The target is ClpS from Pseudomonadota, an adapter protein that delivers substrates to the ATP-dependent Clp protease. The site is a surface of helices and adjoining loops, and the binder is a nanobody, numbered sequentially along its chain.

Target sequence: MAGRDSDTAIYKEDKTKAKEKSPSMYKILLLNDDFTPMEFVIEVLKIFFYMNQDEATRIMLKVHTEGVGVCGVYTSDIANTKVKQVVAFARKNQHPLRCVMEEN

Starting nanobody: ELQLVESGGGLVQAGGSLTVSCAASGRTFSIYKMGWSRQAPGKERELVALISRRGSAYYADTVKGRFTISRDNAKNTLYLQMNSLKPEDTAMYYCAALRQEPDRTYTKYWGQGTQVTVSG

Backbone model:
Amino acid sequence: MAGRDSDTAIYKEDKTKAKEKSPSMYKILLLNDDFTPMEFVIEVLKIFFYMNQDEATRIMLKVHTEGVGVCGVYTSDIANTKVKQVVAFARKNQHPLRCVMEEN
Amino acid sequence: ELQLVESGGGLVQAGGSLTVSCAASGRTFSIYKMGWSRQAPGKERELVALISRRGSAYYADTVKGRFTISRDNAKNTLYLQMNSLKPEDTAMYYCAALRQEPDRTYTKYWGQGTQVTVSG
């Protein structure tokens, strides 16, 4: 993803925006269900959220024990894309895993 | 090993109903979560329904309200009642048995499938 929002460059007459607000950010959540395998959840976290084995296992255990796990925080467009990719991957593997986004 | 054999597929007219069954043998049926998936020609296999050991069910959005999954642990049999069938329901229907072990091992068995064809 190419970043477009930065305080840079000669075209930014308005760089002094001390009051400028950050873009809305969205957290991506995985939800527990009775059917999706634990190792599949780990695989999703490694593939789509770039977690290592230890971190992915920790988040998987949160999903399993607490019902929900936060996978990361992203801009709206990136979060939406990742949610769609995760759901499609789960359905291709015949798992009902739910993945949602909500404003951070 | 758990063995799964589907039956009850056939030709049915749109709007009709059909029940497919899955007979299990070789191991204790009741320790498995069970499910149905389907595969139409030229398409990927898709999840249809799942049922827990105690009978709680999940349905794919495309079949919710029309299909009912059930199990009879005494007969080692899984069922899928399909109502209001549409041509889009035409597929090979596969039974699956699923078990998540505490050591994170995941066991899955598939049946051979039974063909359901919806005409009209």
């Amino acid at each position: 993803m190419a970043g477009r929002d930065s305080d840079t460059a000669i075209y930014k007459e308005d760089k002094t925006k001390a009051k400028e607000k950050s873009p809305s950010m969205y957290k991506i959540l995985l939800l527990n269900d009775d059917f999706t395998p634990m190792e599949f959840v780990i695989e999703v976290l490694k593939i789509f959220f770039y977690m290592n084995q230890d971190e992915a296992t920790r988040i998987m255990l949160k999903v399993h024990t607490e019902g929900v796990g936060v996978c990361g925080v992203y801009t709206s467009d990136i979060a939406n894309t990742k949610v769609k990719q995760v759901v499609a991957f789960a359905r291709k593997n015949q798992h009902p895993l739910r993945c949602v986004m909500e404003e951070n | 090993e758990l063995q799964l054999v589907e039956s009850g597929g056939g030709l049915v007219q749109a709007g009709g109903s059909l029940t497919v069954s899955c007979a299990a043998s070789g191991r204790t049926f009741s320790i498995y979560k069970m499910g149905w998936s389907r595969q139409a020609p030229g398409k990927e296999r898709e999840l249809v329904a799942l049922i827990s050991r105690r009978g709680s069910a999940y349905y794919a959005d495309t079949v919710k309200g029309r299909f009912t999954i059930s199990r009879d642990n005494a007969k080692n049999t899984l069922y899928l009642q399909m109502n209001s069938l549409k041509p889009e329901d035409t597929a090979m229907y596969y039974c699956a048995a699923l078990r998540q072990e505490p050591d994170r091992t995941y066991t899955k068995y598939w049946g051979q499938g039974t063909q359901v064809t919806v005409s009209g």

Nothing here is measured: all structures and outcomes are predictions. At the start, binder K33, L50, S52 and Y58 gather around target F35, binder framework residues R45 and L47 meet target Q94, and CDR3 lies along target P37 to E39. Each trial mutates the working design, meaning the best so far, and is compared with it.

Our model suggests that A57->T + K108->R enhances recognition of the target. Binder position 57, in CDR2, makes no lasting contact either way. In CDR3, R108 brushes target N93 and Q94 as the lysine does, and also reaches H95. Such faint contacts hardly explain the gain. Both mutations are carried forward.

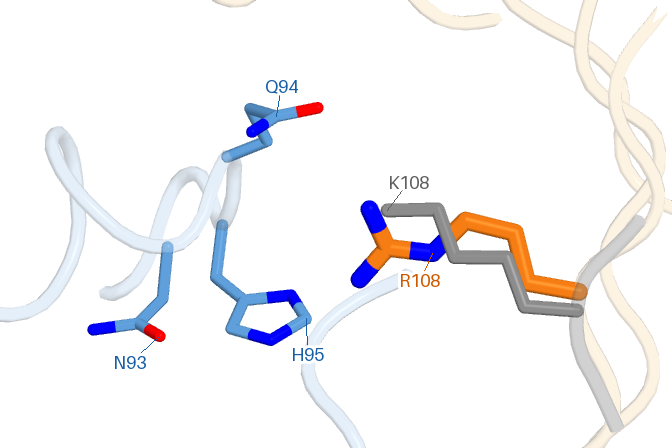
K108->R beside target N93, Q94 and H95, with the old side chain gray, the new one orange and target residues blue. In every panel, a dashed line is a polar contact in that particular model; a bond that most other predictions lack is treated as absent in the text.

Judged against the working design, S52->K + Y58->W greatly diminishes predicted binding. In CDR2, S52 and Y58 both rest on target F35, and the tyrosine also touches target P96 and hydrogen-bonds to R91. The variant cannot be placed reliably, perhaps because one or both larger side chains crowd this patch.

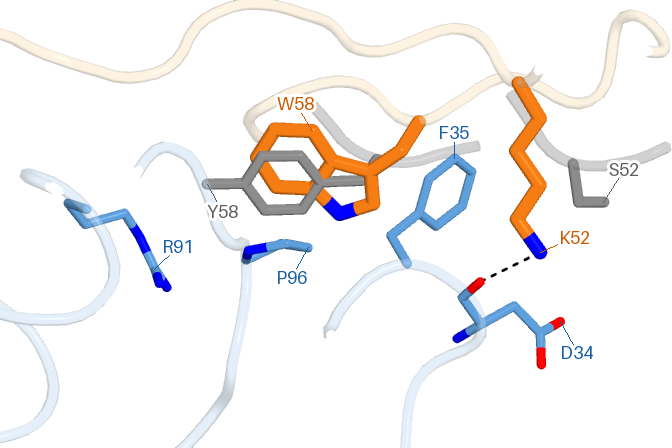
S52->K + Y58->W near target D34, F35, R91 and P96.

Q100->W, placed in the working design, shifts computed binding very unfavorably. The CDR3 glutamine hydrogen-bonds to the backbone of target M38, whereas tryptophan yields no dependable binding geometry. A bulky ring probably suits this polar contact poorly.

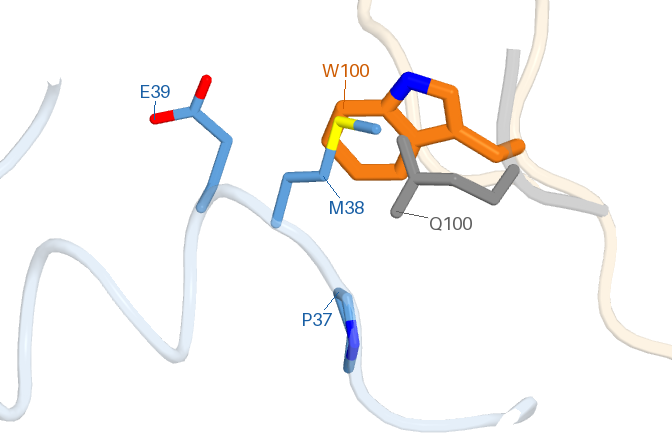
Q100->W, laid onto the earlier design's pose, near target P37, M38 and E39.

With K33->R + R108->K, the binder is predicted to hold the target about as firmly. In CDR1, arginine trades the lysine's hydrogen bond to the target D34 backbone for bonds to the F35 backbone and H95. Binder K108 settles against target Q94, while other packing is both gained and lost. Both swaps preserve charge, and neither is kept.

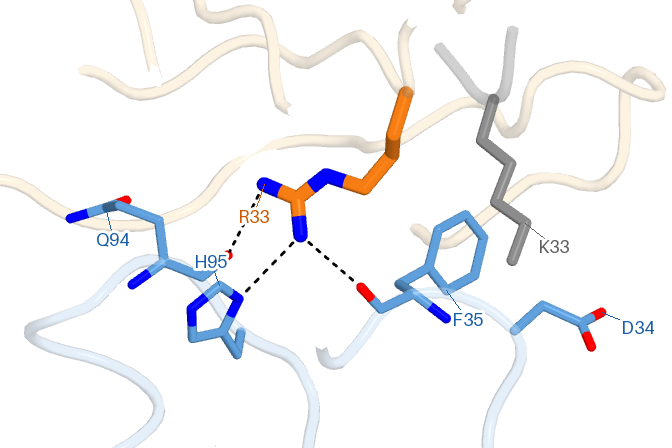
K33->R among target D34, F35, Q94 and H95.

The binder is modified through I51->Y + Y58->F, and its predicted affinity falls. Binder position 51 only grazes target F35 with either residue. F58 still lies against target F35 and P96 but lacks the hydroxyl to bond with R91. That loss may contribute, though the two CDR2 mutations are not separated.

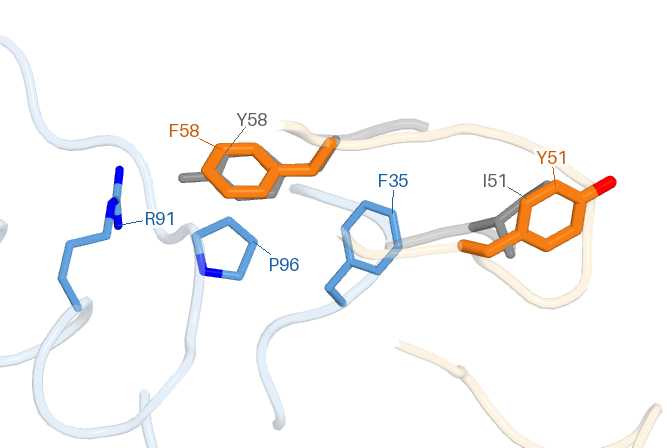
I51->Y + Y58->F beside target F35, R91 and P96.

On this prediction, S56->I would make binding stronger. The CDR2 serine's hydrogen bond to target D34 gives way to glancing contact with D34 and F35, which does not readily account for the improvement. I56 joins the working design.

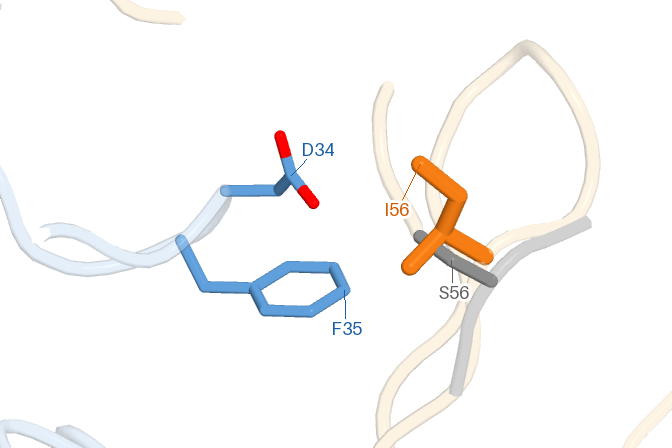
S56->I next to target D34 and F35.

Our model suggests that Q100->D + R104->Y improves recognition of the target. In CDR3, D100 keeps the glutamine's packing on target M38 and its hydrogen bond to that backbone. Y104 gives up the arginine's salt bridge with target E39, pairs backbone to backbone with it instead, and lies against target M38, I42, T57, M60 and L61. Covering this largely nonpolar surface plausibly outweighs the lost charge pair. Binder L98 also gains contact with target P37, as do binder T105 and Y106 with target E39. Both mutations are carried forward.

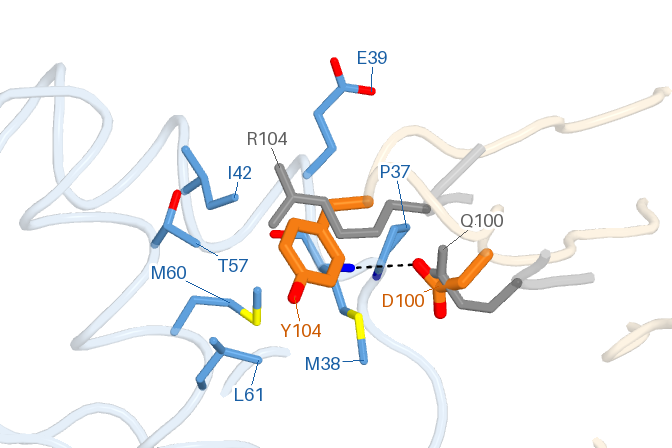
Q100->D + R104->Y with target P37, M38, E39, I42, T57, M60 and L61.

Against this working design, S52->R + Y106->N confers far poorer predicted binding, and no trustworthy complex emerges. Beforehand, S52 sits against target F35, and Y106 in CDR3 covers target P37 and E39. Crowding at the first position or loss of the ring at the second could be responsible.

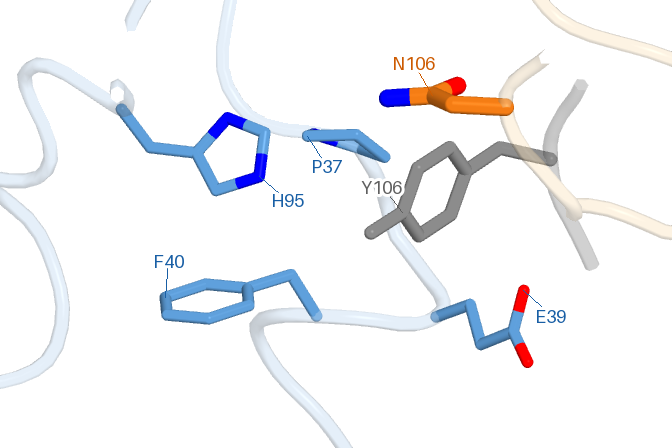
Y106->N near target P37, E39, F40 and H95.

I56->S leaves modelled binding about where it is. Isoleucine now rests on target D34, and serine restores the hydrogen bond to it. The earlier advantage of isoleucine therefore seems to depend on context. The working design retains I56.

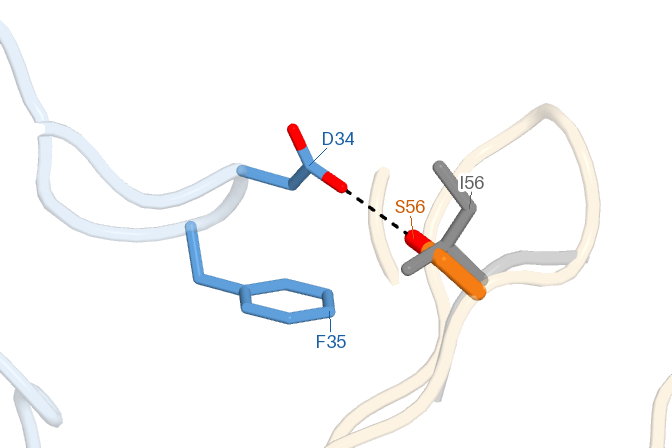
I56->S next to target D34 and F35.

With Y104->N, the binder is expected to hold the target less firmly. The backbone bond to target E39 survives, but packing against M38, I42, T57, M60 and L61 disappears. This single mutation supports the inference that the ring's nonpolar contact matters.

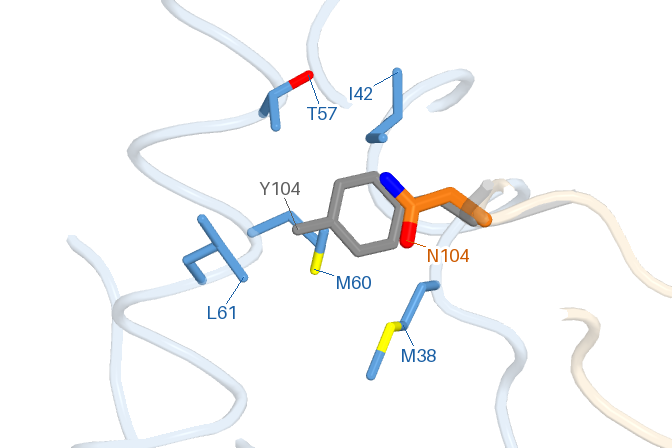
Y104->N facing target M38, I42, T57, M60 and L61.

Modified through K33->M + R108->K, the binder falls steeply in predicted affinity and has no reliable placement. In the working design, K33 and R108 hydrogen-bond to the backbones of target D34 and N93, respectively. Since K108 is tolerated alongside R33 in an earlier trial, suspicion falls on methionine, whose side chain cannot donate such a bond.

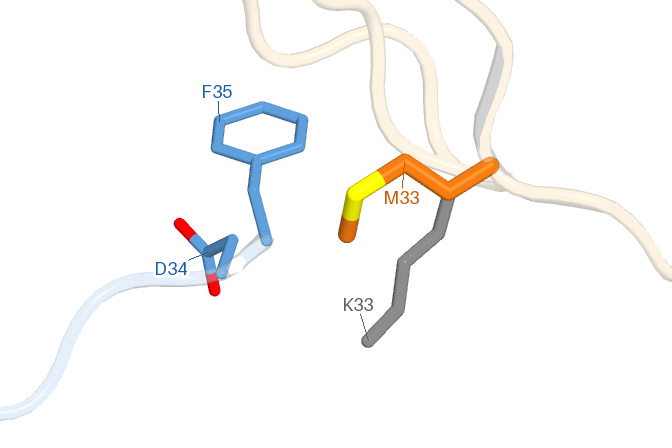
K33->M, laid onto the earlier design's pose, beside target D34 and F35.

On this prediction, D100->I would make binding much weaker. Isoleucine loses the hydrogen bond and packing with target M38 and only skims P37, while binder Y104 slips off target T57 and M60. Target M38 begins a helix, where exposed backbone NH groups welcome an acceptor. Aspartate and glutamine can supply one, whereas isoleucine and tryptophan cannot, which may explain the pattern.

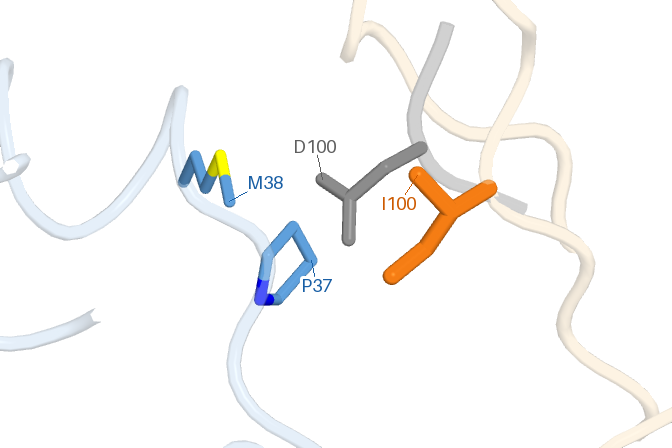
D100->I beside target P37 and M38.

Our model suggests that Y104->M + Y106->N hinders recognition of the target. M104 packs and forms backbone bonds with target M38 and E39, but misses the tyrosine's contacts with I42, T57, M60 and L61. N106 keeps target P37 but loses E39, and binder D100 loses its hydrogen bond. CDR3 appears less well seated without the rings.

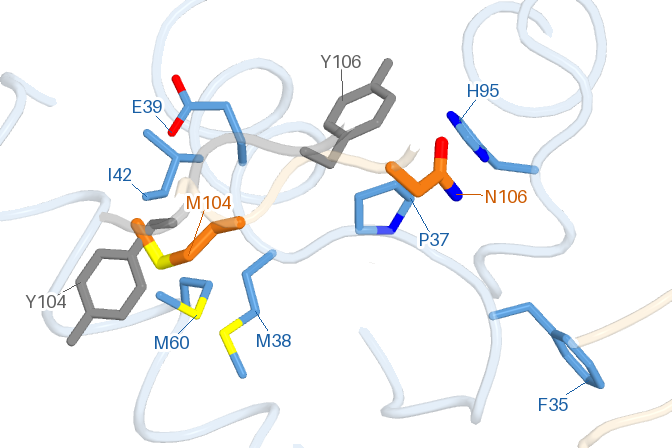
Y104->M + Y106->N with target F35, P37, M38, E39, I42, M60 and H95.

Judged against the working design, Y58->F + Y106->R sharply diminishes computed binding. F58 preserves the packing on target F35 and P96. R106 stays on target P37 and bonds to the F35 backbone, but leaves E39. Binder D100 again loses its hydrogen bond and L98 its packing, suggesting a disturbed CDR3.

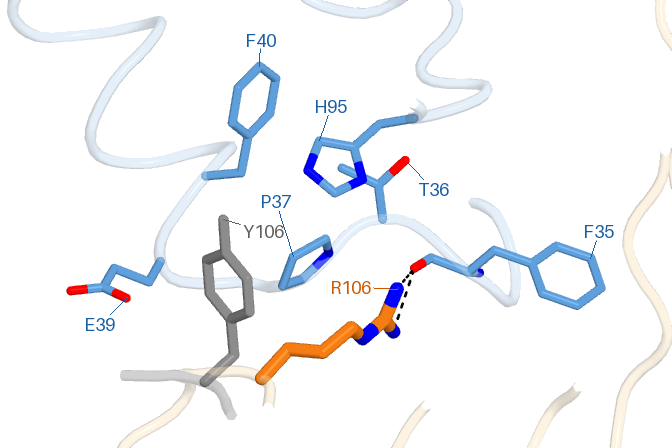
Y106->R among target F35, T36, P37, E39, F40 and H95.

Y106->W + R108->L, placed in the working design, shifts predicted binding far for the worse, leaving no credible arrangement to inspect. Tryptophan may be too large for the tyrosine's place on target P37 and E39, and leucine cannot reproduce the arginine's bond to the target N93 backbone.

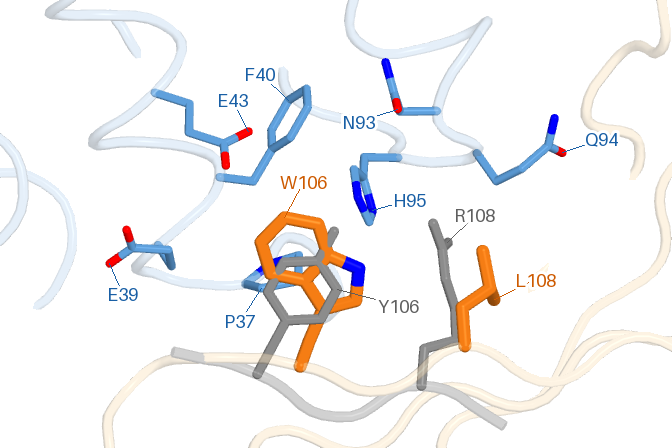
Y106->W + R108->L near target P37, E39, F40, E43, N93, Q94 and H95.

With L50->F + I56->Y, the modelled binder holds the target much less firmly. Yet F50 touches target F35 and P96 as leucine does, Y56 stays on target D34, and binder K33 even gains contacts with target F35. The contacts do not explain this result.

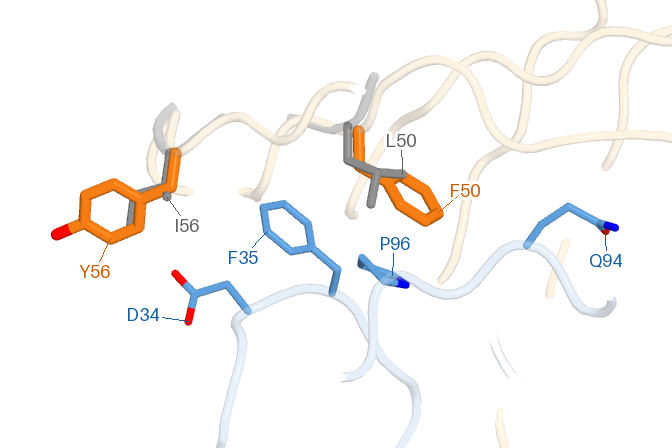
L50->F + I56->Y beside target D34, F35, Q94 and P96.

The binder is modified through T105->N + R108->H, and its expected affinity drops sharply. In CDR3, N105 only brushes target E39 where threonine packs against it, and H108 loses the bond to the target N93 backbone without finding a steady partner. Binder D100 also loses its hydrogen bond. New bonds from binder S37 and L47 to target Q94 apparently do not compensate.

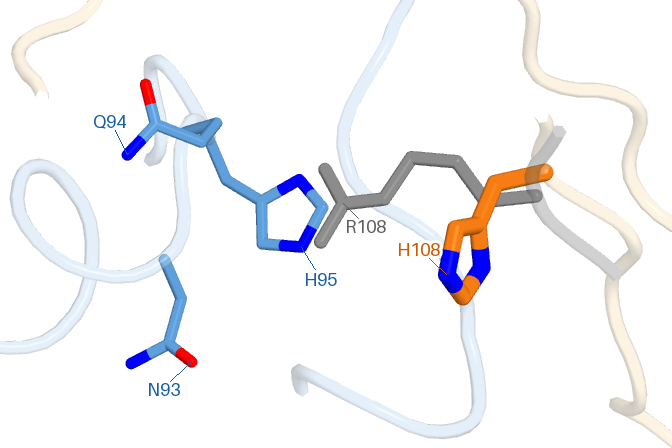
R108->H near target N93, Q94 and H95.

The best design overall carries S56->I + A57->T + Q100->D + R104->Y + K108->R. It is predicted to bind far better than the start, with a confidently modelled interface.

Final sequence: ELQLVESGGGLVQAGGSLTVSCAASGRTFSIYKMGWSRQAPGKERELVALISRRGITYYADTVKGRFTISRDNAKNTLYLQMNSLKPEDTAMYYCAALRDEPDYTYTRYWGQGTQVTVSG

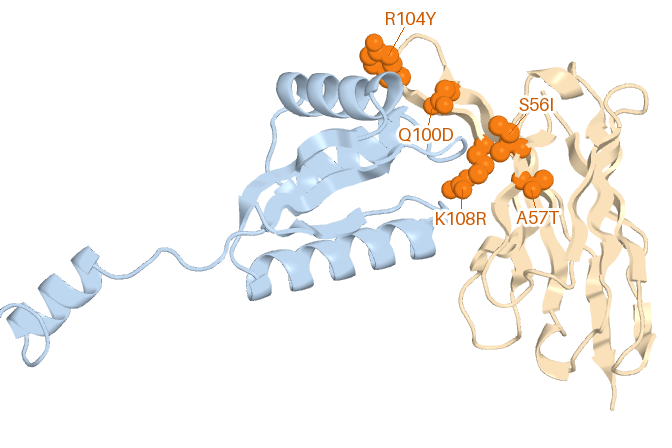
The whole final complex, with the target pale blue, the binder pale orange and side chains that differ from the start as orange spheres.

The predictions favor a binder whose CDR3 combines a hydrogen-bond acceptor at position 100, facing the target M38 backbone, with a tyrosine at 104 covering target M38, I42, T57, M60 and L61. Single mutations support both preferences, and argue against nonpolar residues at 100 or a short polar one at 104. Binder position 56 accepts isoleucine or serine once those CDR3 residues are present.

The remaining preferences come from paired mutations and are less certain. They favor binder T105 and Y106 along target P37 and E39, lysine or arginine at binder 33 near the target D34 and F35 backbone, and a basic residue at binder 108 near target N93 and Q94. Around target F35 and P96, they favor keeping binder L50, S52 and Y58 and avoiding larger side chains in their place.